Side-chain replacements in a minibinder against a PqqD family protein

The target was a PqqD family protein from Thermoprotei. Its site combined a strand available for backbone pairing with a largely hydrophobic helical surface bordered by polar and charged residues. The binder was a 71-residue minibinder that presented three strands to this site. All structures and binding outcomes described here were computed, and none was measured.

Target sequence: MSGKVATTYERVKELKPSKAGSELGFDGQNYLVALSENDVYALAAGAYYVWSLCNGEKTVEQIVKEITTELSSVSESKEKIEEEELREPVALILEQLARVGLISYK

Starting binder sequence: HKKFKIKILFFFFIFLNGKEFMVFIGIEKDEDGNYHPISMDIYALDGGEISEKEYEEVAKIAYEKMLKKLQ

A model of the two together, with the target as the first chain:
């Protein structure tokens, strides 16, 4: 129990984020996503990857598990990536994407 | 005529005094190509509260990291 305040992950883990916007491509540093002609966001690779998994059919918990599995499959590091370490970072990324309208929860 | 502004969302992990933080910085590139910070959000990864002193120290570190990325 993490004290008196629920983490972001605990608040959203059963919600199903759905991405919005149209991909414009990679500009050499960031992935560009347009919400409208006047609203273009440049996402760092980590944020873009999380956004790309949001199809409206997966809970945040499921998304975290998929990311954990993918990172573990490509890692040759002795340091195993645990699901618990990704829960809050992924949830916080999703909240930032929701704040700007790049995802919405169903 | 220019019809959009590019907004960039950075995030950083910052370790300070035995505690780990995640910081999000939003910036906007204006019509002249200059970058302007438009948001900064700081979270303790344990879900706890952030003191004013912790906020100020973490914000300073995050801003310096952002400037290095914008070179």
């Amino acid at each position: 129990m993490s004290g008196k305040v629920a983490t972001t992950y605990e608040r959203v883990k059963e919600l199903k984020p759905s991405k919005a916007g149209s991909e414009l491509g990679f500009d050499g540093q960031n992935y560009l996503v347009a919400l409208s002609e006047n609203d273009v966001y440049a996402l760092a690779a980590g944020a873009y990857y999380v956004w790309s998994l949001c199809n409206g059919e997966k809970t945040v918990e499921q998304i975290v598990k998929e990311i954990t599995t993918e990172l573990s499959s490509v890692s040759e590091s002795k340091e195993k990536i645990e699901e618990e370490e990704l829960r809050e970072p992924v949830a916080l990324i999703l909240e930032q994407l929701a704040r700007v309208g790049l995802i919405s929860y169903k | 005529h220019k019809k959009f502004k590019i907004k960039i969302l950075f995030f950083f992990f910052i370790f300070l005094n035995g505690k780990e933080f995640m910081v999000f910085i939003g910036i906007e590139k204006d019509e002249d190509g200059n970058y302007h910070p438009i948001s900064m959000d700081i979270y303790a990864l344990d879900g706890g509260e952030i003191s004013e002193k912790e906020y100020e120290e973490v914000a300073k570190i995050a801003y310096e990291k952002m400037l290095k990325k914008l070179q």

At the start, binder Lys7 and Leu9 in strand 1 formed backbone hydrogen bonds with the target strand carrying Val40 and Ala42. Binder Phe11, Phe13, Met22, Phe24 and Tyr43 lay against the target helices, and binder Asp41 formed a salt bridge with target Arg99. Each variant was made from, and compared with, the best design so far.

1. Y43F made the binder far less likely to bind, by the model, than the starting design. Binder Tyr43, in strand 3, had rested against target Leu92 and hydrogen-bonded to target Gln96. The variant could not be placed reliably on the target. Because phenylalanine lacks only the hydroxyl, that group and its hydrogen bond probably mattered.

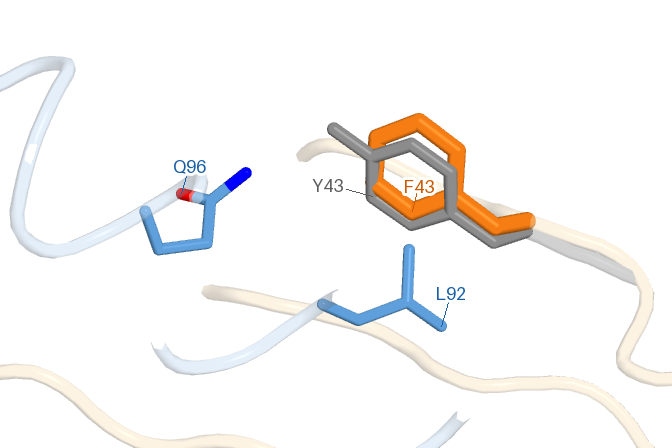
Y43F laid onto the earlier pose, with the old side chain in gray, the new one in orange, and target Leu92 and Gln96 in blue. Throughout, dashed lines are the polar contacts of just the one model drawn; the text counts only contacts that most of the models share.

2. With F10E, the modelled interaction became much stronger, and the replacement was carried forward. Binder Phe10, in strand 1, had made no persistent target contact. Glu10 only grazed target Asn30 and Ala44, while neighbouring binder Leu9 gained packing against target Leu43. Exchanging an unused aromatic group for a polar one may have helped the strand settle, although these modest contacts did not fully explain so large a gain.

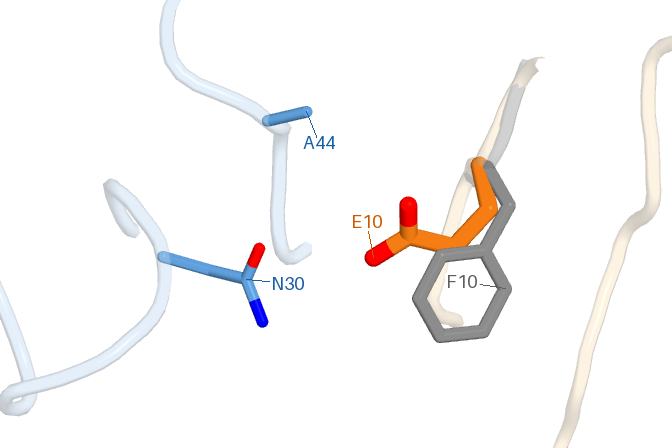
F10E with target Asn30 and Ala44.

3. The F4L variant scored below the best design so far. Binder Phe4, in a loop, had only brushed target Glu37 in that design, whereas leucine packed against target Asn38 and Val40. The added contact thus brought no benefit and left the decline unexplained.

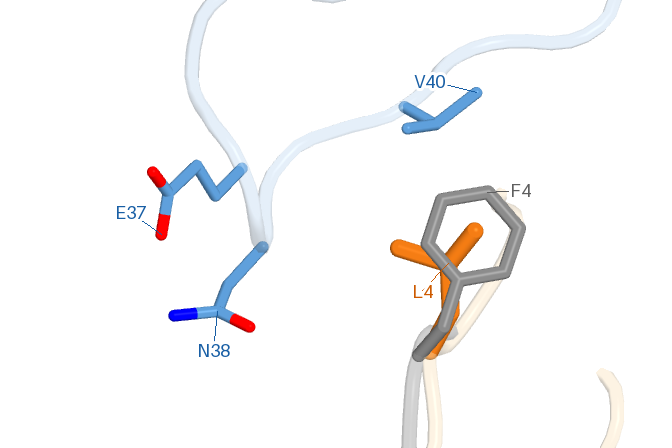
F4L with target Glu37, Asn38 and Val40.

4. G26I was predicted to bind more tightly and was retained alongside F10E. Binder Gly26, in strand 2, had no lasting contact with the target. Isoleucine just reached target Val100, and binder Asp41 gained packing against target Gln96. A β-branched residue generally suits a strand better than glycine, so a steadier sheet may have contributed along with the small hydrophobic contact.

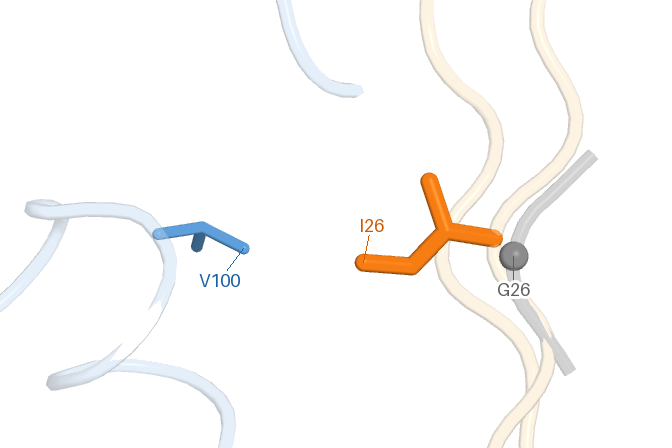
G26I with target Val100.

5. Combining F4L with F11N left the modelled interaction about unchanged, and the pair was not kept. Either residue at binder position 4 packed against target Val40. In strand 1, binder Asn11 lost the contacts of phenylalanine with target Gly46, Ala47 and Ile93, and binder Asp41 no longer packed against target Gln96. The ring at position 11 seemed dispensable, at least in this combination.

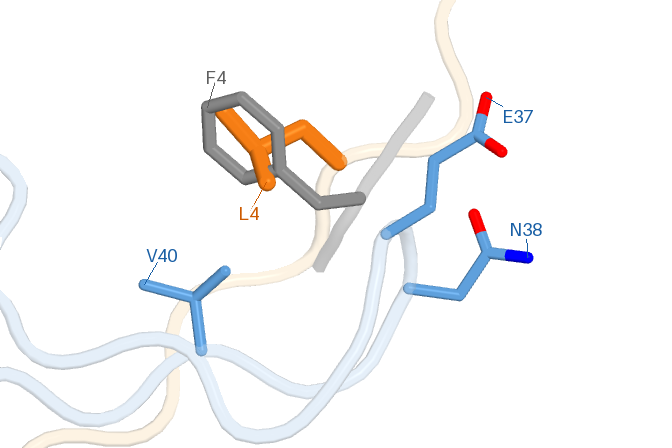
F4L with target Glu37, Asn38 and Val40.

6. The variant carrying E10R and L45A was predicted to bind more weakly. Binder Arg10 lost the light contact of glutamate with target Ala44. At binder loop position 45, alanine scarcely reached target Glu88 and Pro89, against which leucine had packed. Packing between binder Asp41 and target Gln96 also disappeared. The charge reversal, the shorter side chain or both could have been responsible.

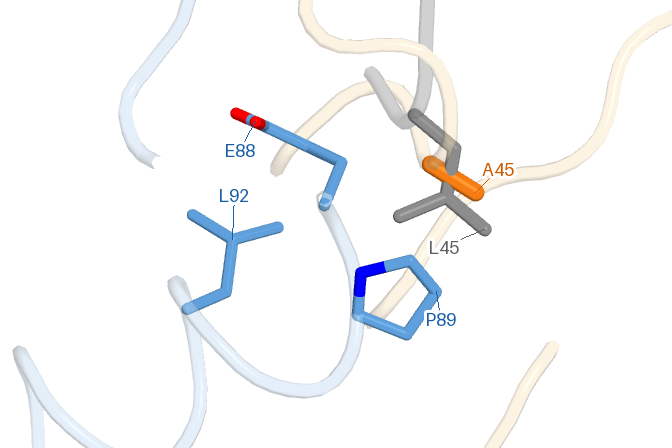
L45A with target Glu88, Pro89 and Leu92.

7. M22K scored far below the best design so far. Binder Met22, in strand 2, had lain against target Pro89, Leu92 and Ile93, and the lysine variant had no dependable bound arrangement. This nonpolar patch offered no partner for a charged amine, which was probably costly to bury.

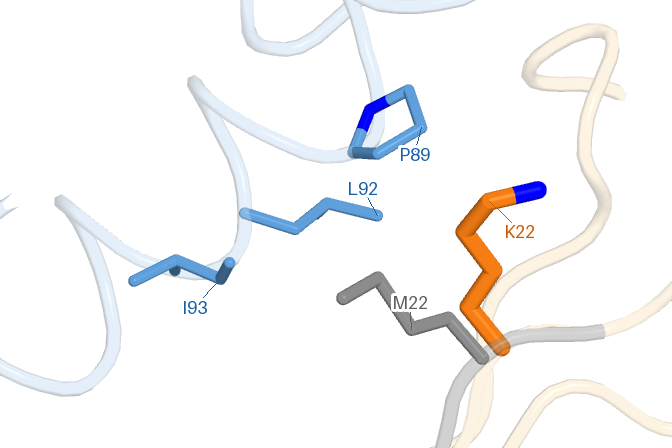
M22K with target Pro89, Leu92 and Ile93.

8. When F11M and Y43W were made together, the modelled interaction became much weaker. Binder Met11 kept contact with target Gly46 but not Ala47 or Ile93. Binder Trp43 covered target Pro89, Leu92 and Ile93, but lacked the hydrogen bonds that tyrosine made to target Gln96 and Arg99 in the best design so far. The binder shifted, losing contacts that included the backbone bond from its Lys7 to target Val40. The bulkier ring may have displaced the sheet, although the two replacements were not separated.

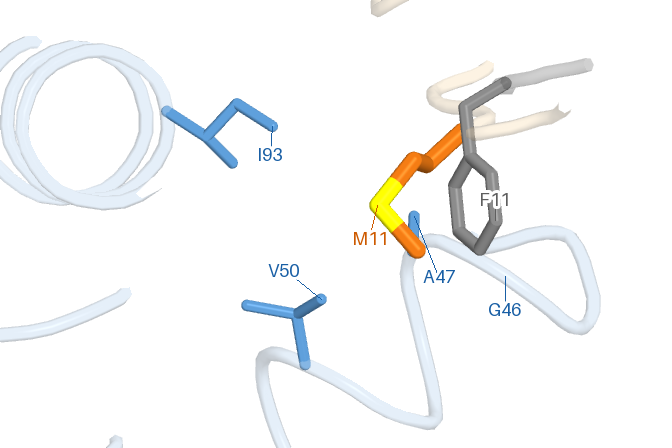
F11M with target Gly46, Ala47, Val50 and Ile93, the old binder laid onto the new pose.

9. By the model, the Y43D variant was less likely to bind. Binder Asp43 still met target Leu92 but formed neither hydrogen bond to target Gln96 and Arg99, and binder Phe11 lost its packing against target Gly46. Aspartate can accept hydrogen bonds, but was probably too short to stand in for tyrosine.

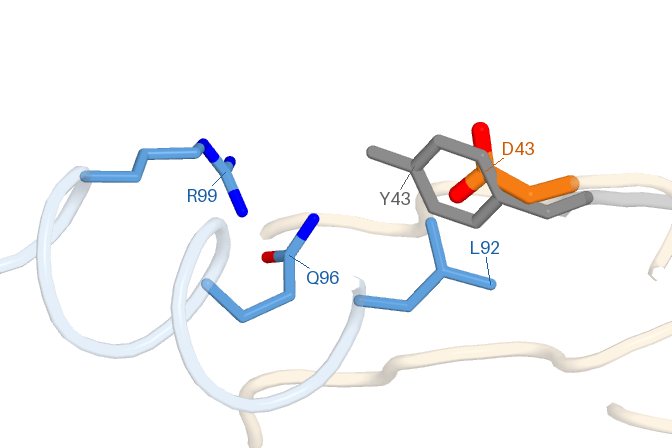
Y43D with target Leu92, Gln96 and Arg99.

10. K7L was predicted to bind much more weakly. In strand 1, leucine preserved the backbone bonds to target Val40 and Ala42 and the packing against target Tyr41, but removed the salt bridge that binder Lys7 made with target Asp39. Elsewhere, binder Lys5 gained a backbone bond to target Asn38, and binder Asp41 lost its packing against target Gln96. The missing charge pair was the most plausible cause.

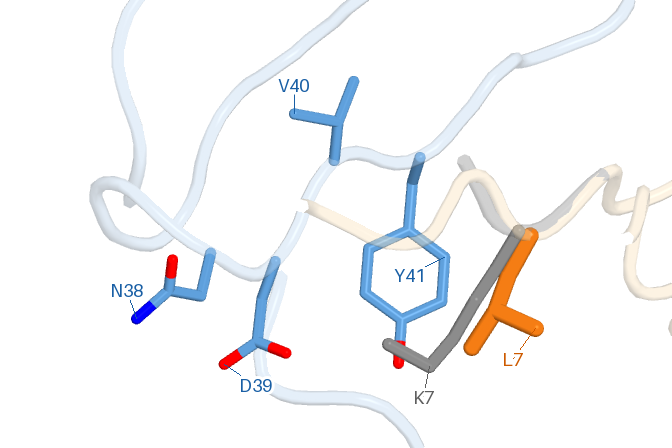
K7L with target Asn38, Asp39, Val40 and Tyr41.

11. K7E together with I8V scored far below the best design so far, and no reliable complex was obtained. Binder Ile8, in strand 1, had only skimmed target Asn30 and Ala42, whereas binder Lys7 had paired with target Asp39. Repulsion between the new glutamate and that aspartate would fit the K7L result, although a contribution from I8V could not be excluded.

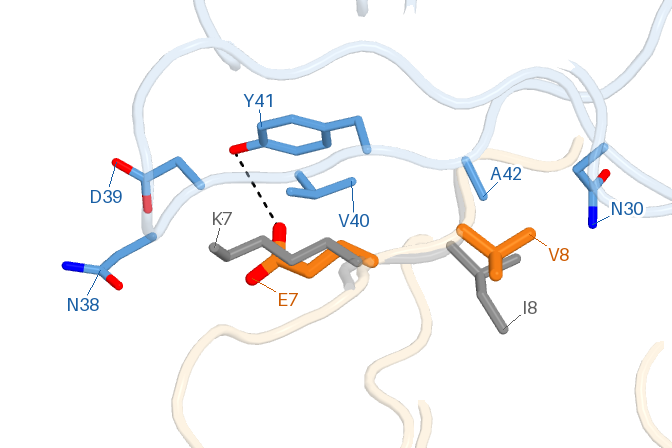
K7E and I8V with target Asn30 and the segment from Asn38 to Ala42.

12. K3L scored about level with the best design so far and was not adopted. Binder Lys3, in a loop, had made glancing contact with target Glu37 and Asn38, and leucine made none consistently. Packing between binder Asp41 and target Gln96 was also lost, suggesting that these contacts contributed little.

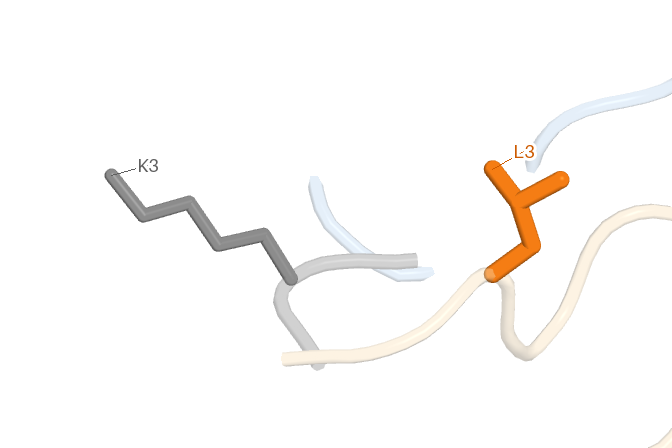
K3L with the old binder laid onto the new pose and no target residue near enough to draw.

13. With F4K and D41L, binding was far less likely, by the model. Binder Lys4 lost the packing of phenylalanine against target Val40. In strand 3, binder Leu41 met target Leu92, giving up the aspartate's contact with target Gln96 and its salt bridge to target Arg99. The binder moved, gaining contacts along strand 1 while its Phe13 left target Pro89 and its Met22 and Phe24 left target Leu92. This variant alone could not apportion the loss between the replacements.

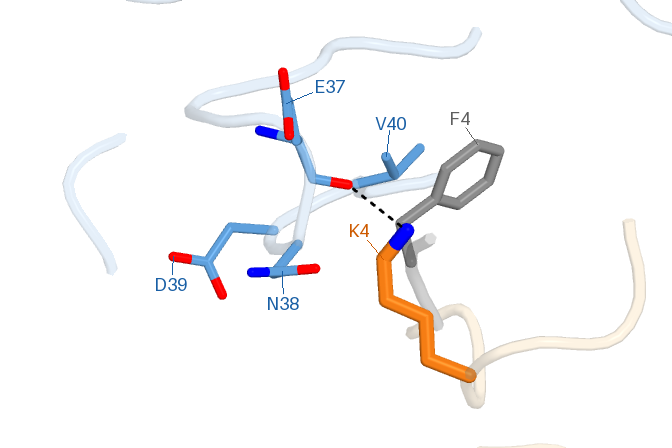
F4K with target Glu37, Asn38, Asp39 and Val40, the old binder laid onto the new pose.

14. F13A combined with Y43H weakened the modelled interaction. Binder Ala13, in strand 1, no longer reached target Pro89. Binder His43 stayed against target Leu92 without the hydrogen bonds to target Gln96 and Arg99, and a new hydrogen bond from binder Asp41 to target Gln96 did not make up the difference. The result resembled other losses of Tyr43, though neither replacement was tested alone.

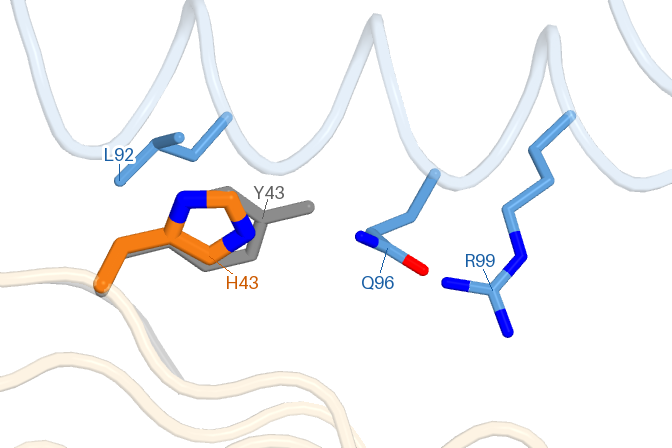
Y43H with target Leu92, Gln96 and Arg99.

15. The F13N variant was predicted to bind about as tightly as the best design so far and was not carried forward. Asparagine gave up the contact of binder Phe13 with target Pro89. Packing of binder Asp41 against target Gln96 and of binder Leu45 against target Glu88 also lapsed, so these contacts appeared to be secondary.

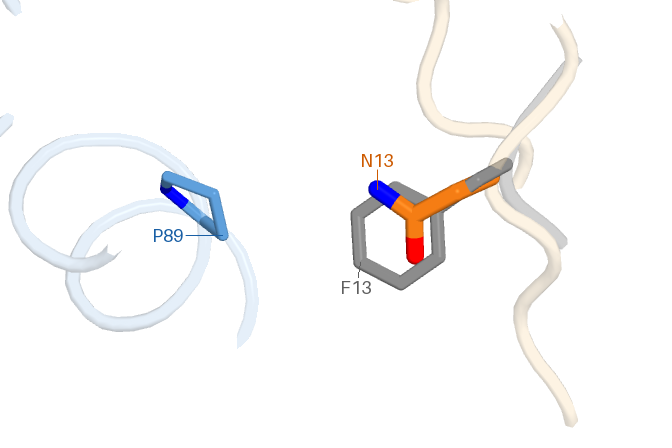
F13N with target Pro89.

16. D41L on its own scored far below the best design so far. Leucine again traded the salt bridge with target Arg99 for contact with target Leu92, and the binder shifted. Despite new packing along strand 1, binder Phe13 left target Pro89, and binder Met22 and Phe24 left target Leu92. D41L thus sufficed for a large loss without F4K, suggesting that the salt bridge held the sheet in position over the helices.

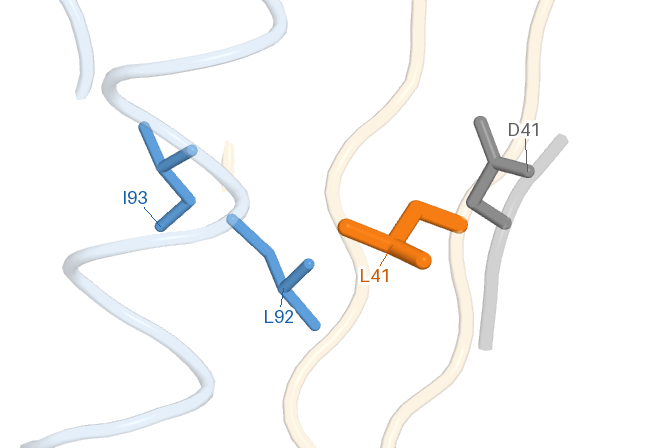
D41L with target Leu92 and Ile93, the old binder laid onto the new pose.

17. For Y43I, much weaker binding was predicted. Binder Ile43 retained contact with target Leu92, but its side chain could not hydrogen-bond to target Gln96 or Arg99. Binder Asp41 and Leu45 lost packing against target Gln96 and Glu88, respectively, while the backbone of binder Lys69 gained a hydrogen bond to target Gln29. As with phenylalanine, hydrophobicity alone seemed insufficient at position 43.

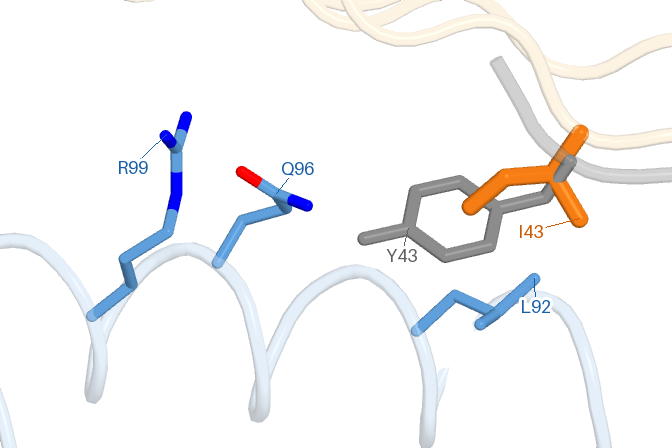
Y43I with target Leu92, Gln96 and Arg99.

18. K2F and I38E together strengthened the modelled interaction, and both were kept. Neither binder position 2, in a loop, nor position 38, in strand 3, contacted the target consistently before or after. Binder Phe4 and Asp41 lost packing against target Val40 and Gln96, respectively. The contacts did not explain the gain, and neither replacement could be credited alone.

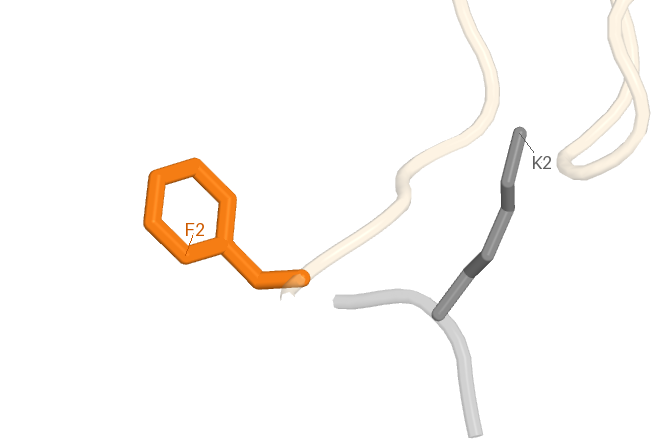
K2F with the old binder laid onto the new pose and no target residue near enough to draw.

The best design overall was variant 18, which carried K2F, F10E, G26I and I38E. It was predicted to bind much more tightly than the starting design, and its interface was modelled with confidence.

Final binder sequence: HFKFKIKILEFFFIFLNGKEFMVFIIIEKDEDGNYHPESMDIYALDGGEISEKEYEEVAKIAYEKMLKKLQ

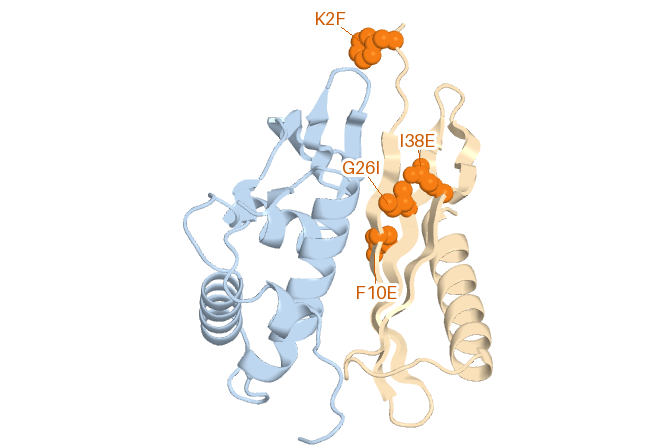
The final complex, with the target in pale blue, the binder in pale orange and the side chains that differ from the start as orange spheres.

The predictions favored a binder that paired one strand with the target and laid a hydrophobic sheet face over its helices. In the final design, binder Lys7 and Leu9 made the backbone bonds to target Val40, Ala42 and Ala44, with binder Ile6 packed alongside. Binder Met22 and Phe24 together covered target Pro89, Leu92, Ile93 and Gln96. Around this core, the preferred binder side chains were a positive lysine at 7 near target Asp39 (although that salt bridge was not among the final contacts), a negative aspartate at 41 for target Arg99, and tyrosine at 43, which both packed against target Leu92 and hydrogen-bonded to target Gln96.

The changes to avoid, by the model, were removing the charge at binder position 7 or 41, placing lysine at 22, and replacing Tyr43, for which every variant tried scored lower. Binder positions 3 and 13, and position 11 in one combination, were more tolerant. The predicted gains came from positions with little or no direct contact, favoring glutamate at 10, isoleucine at 26, and Phe2 together with Glu38, with the central interface residues left intact.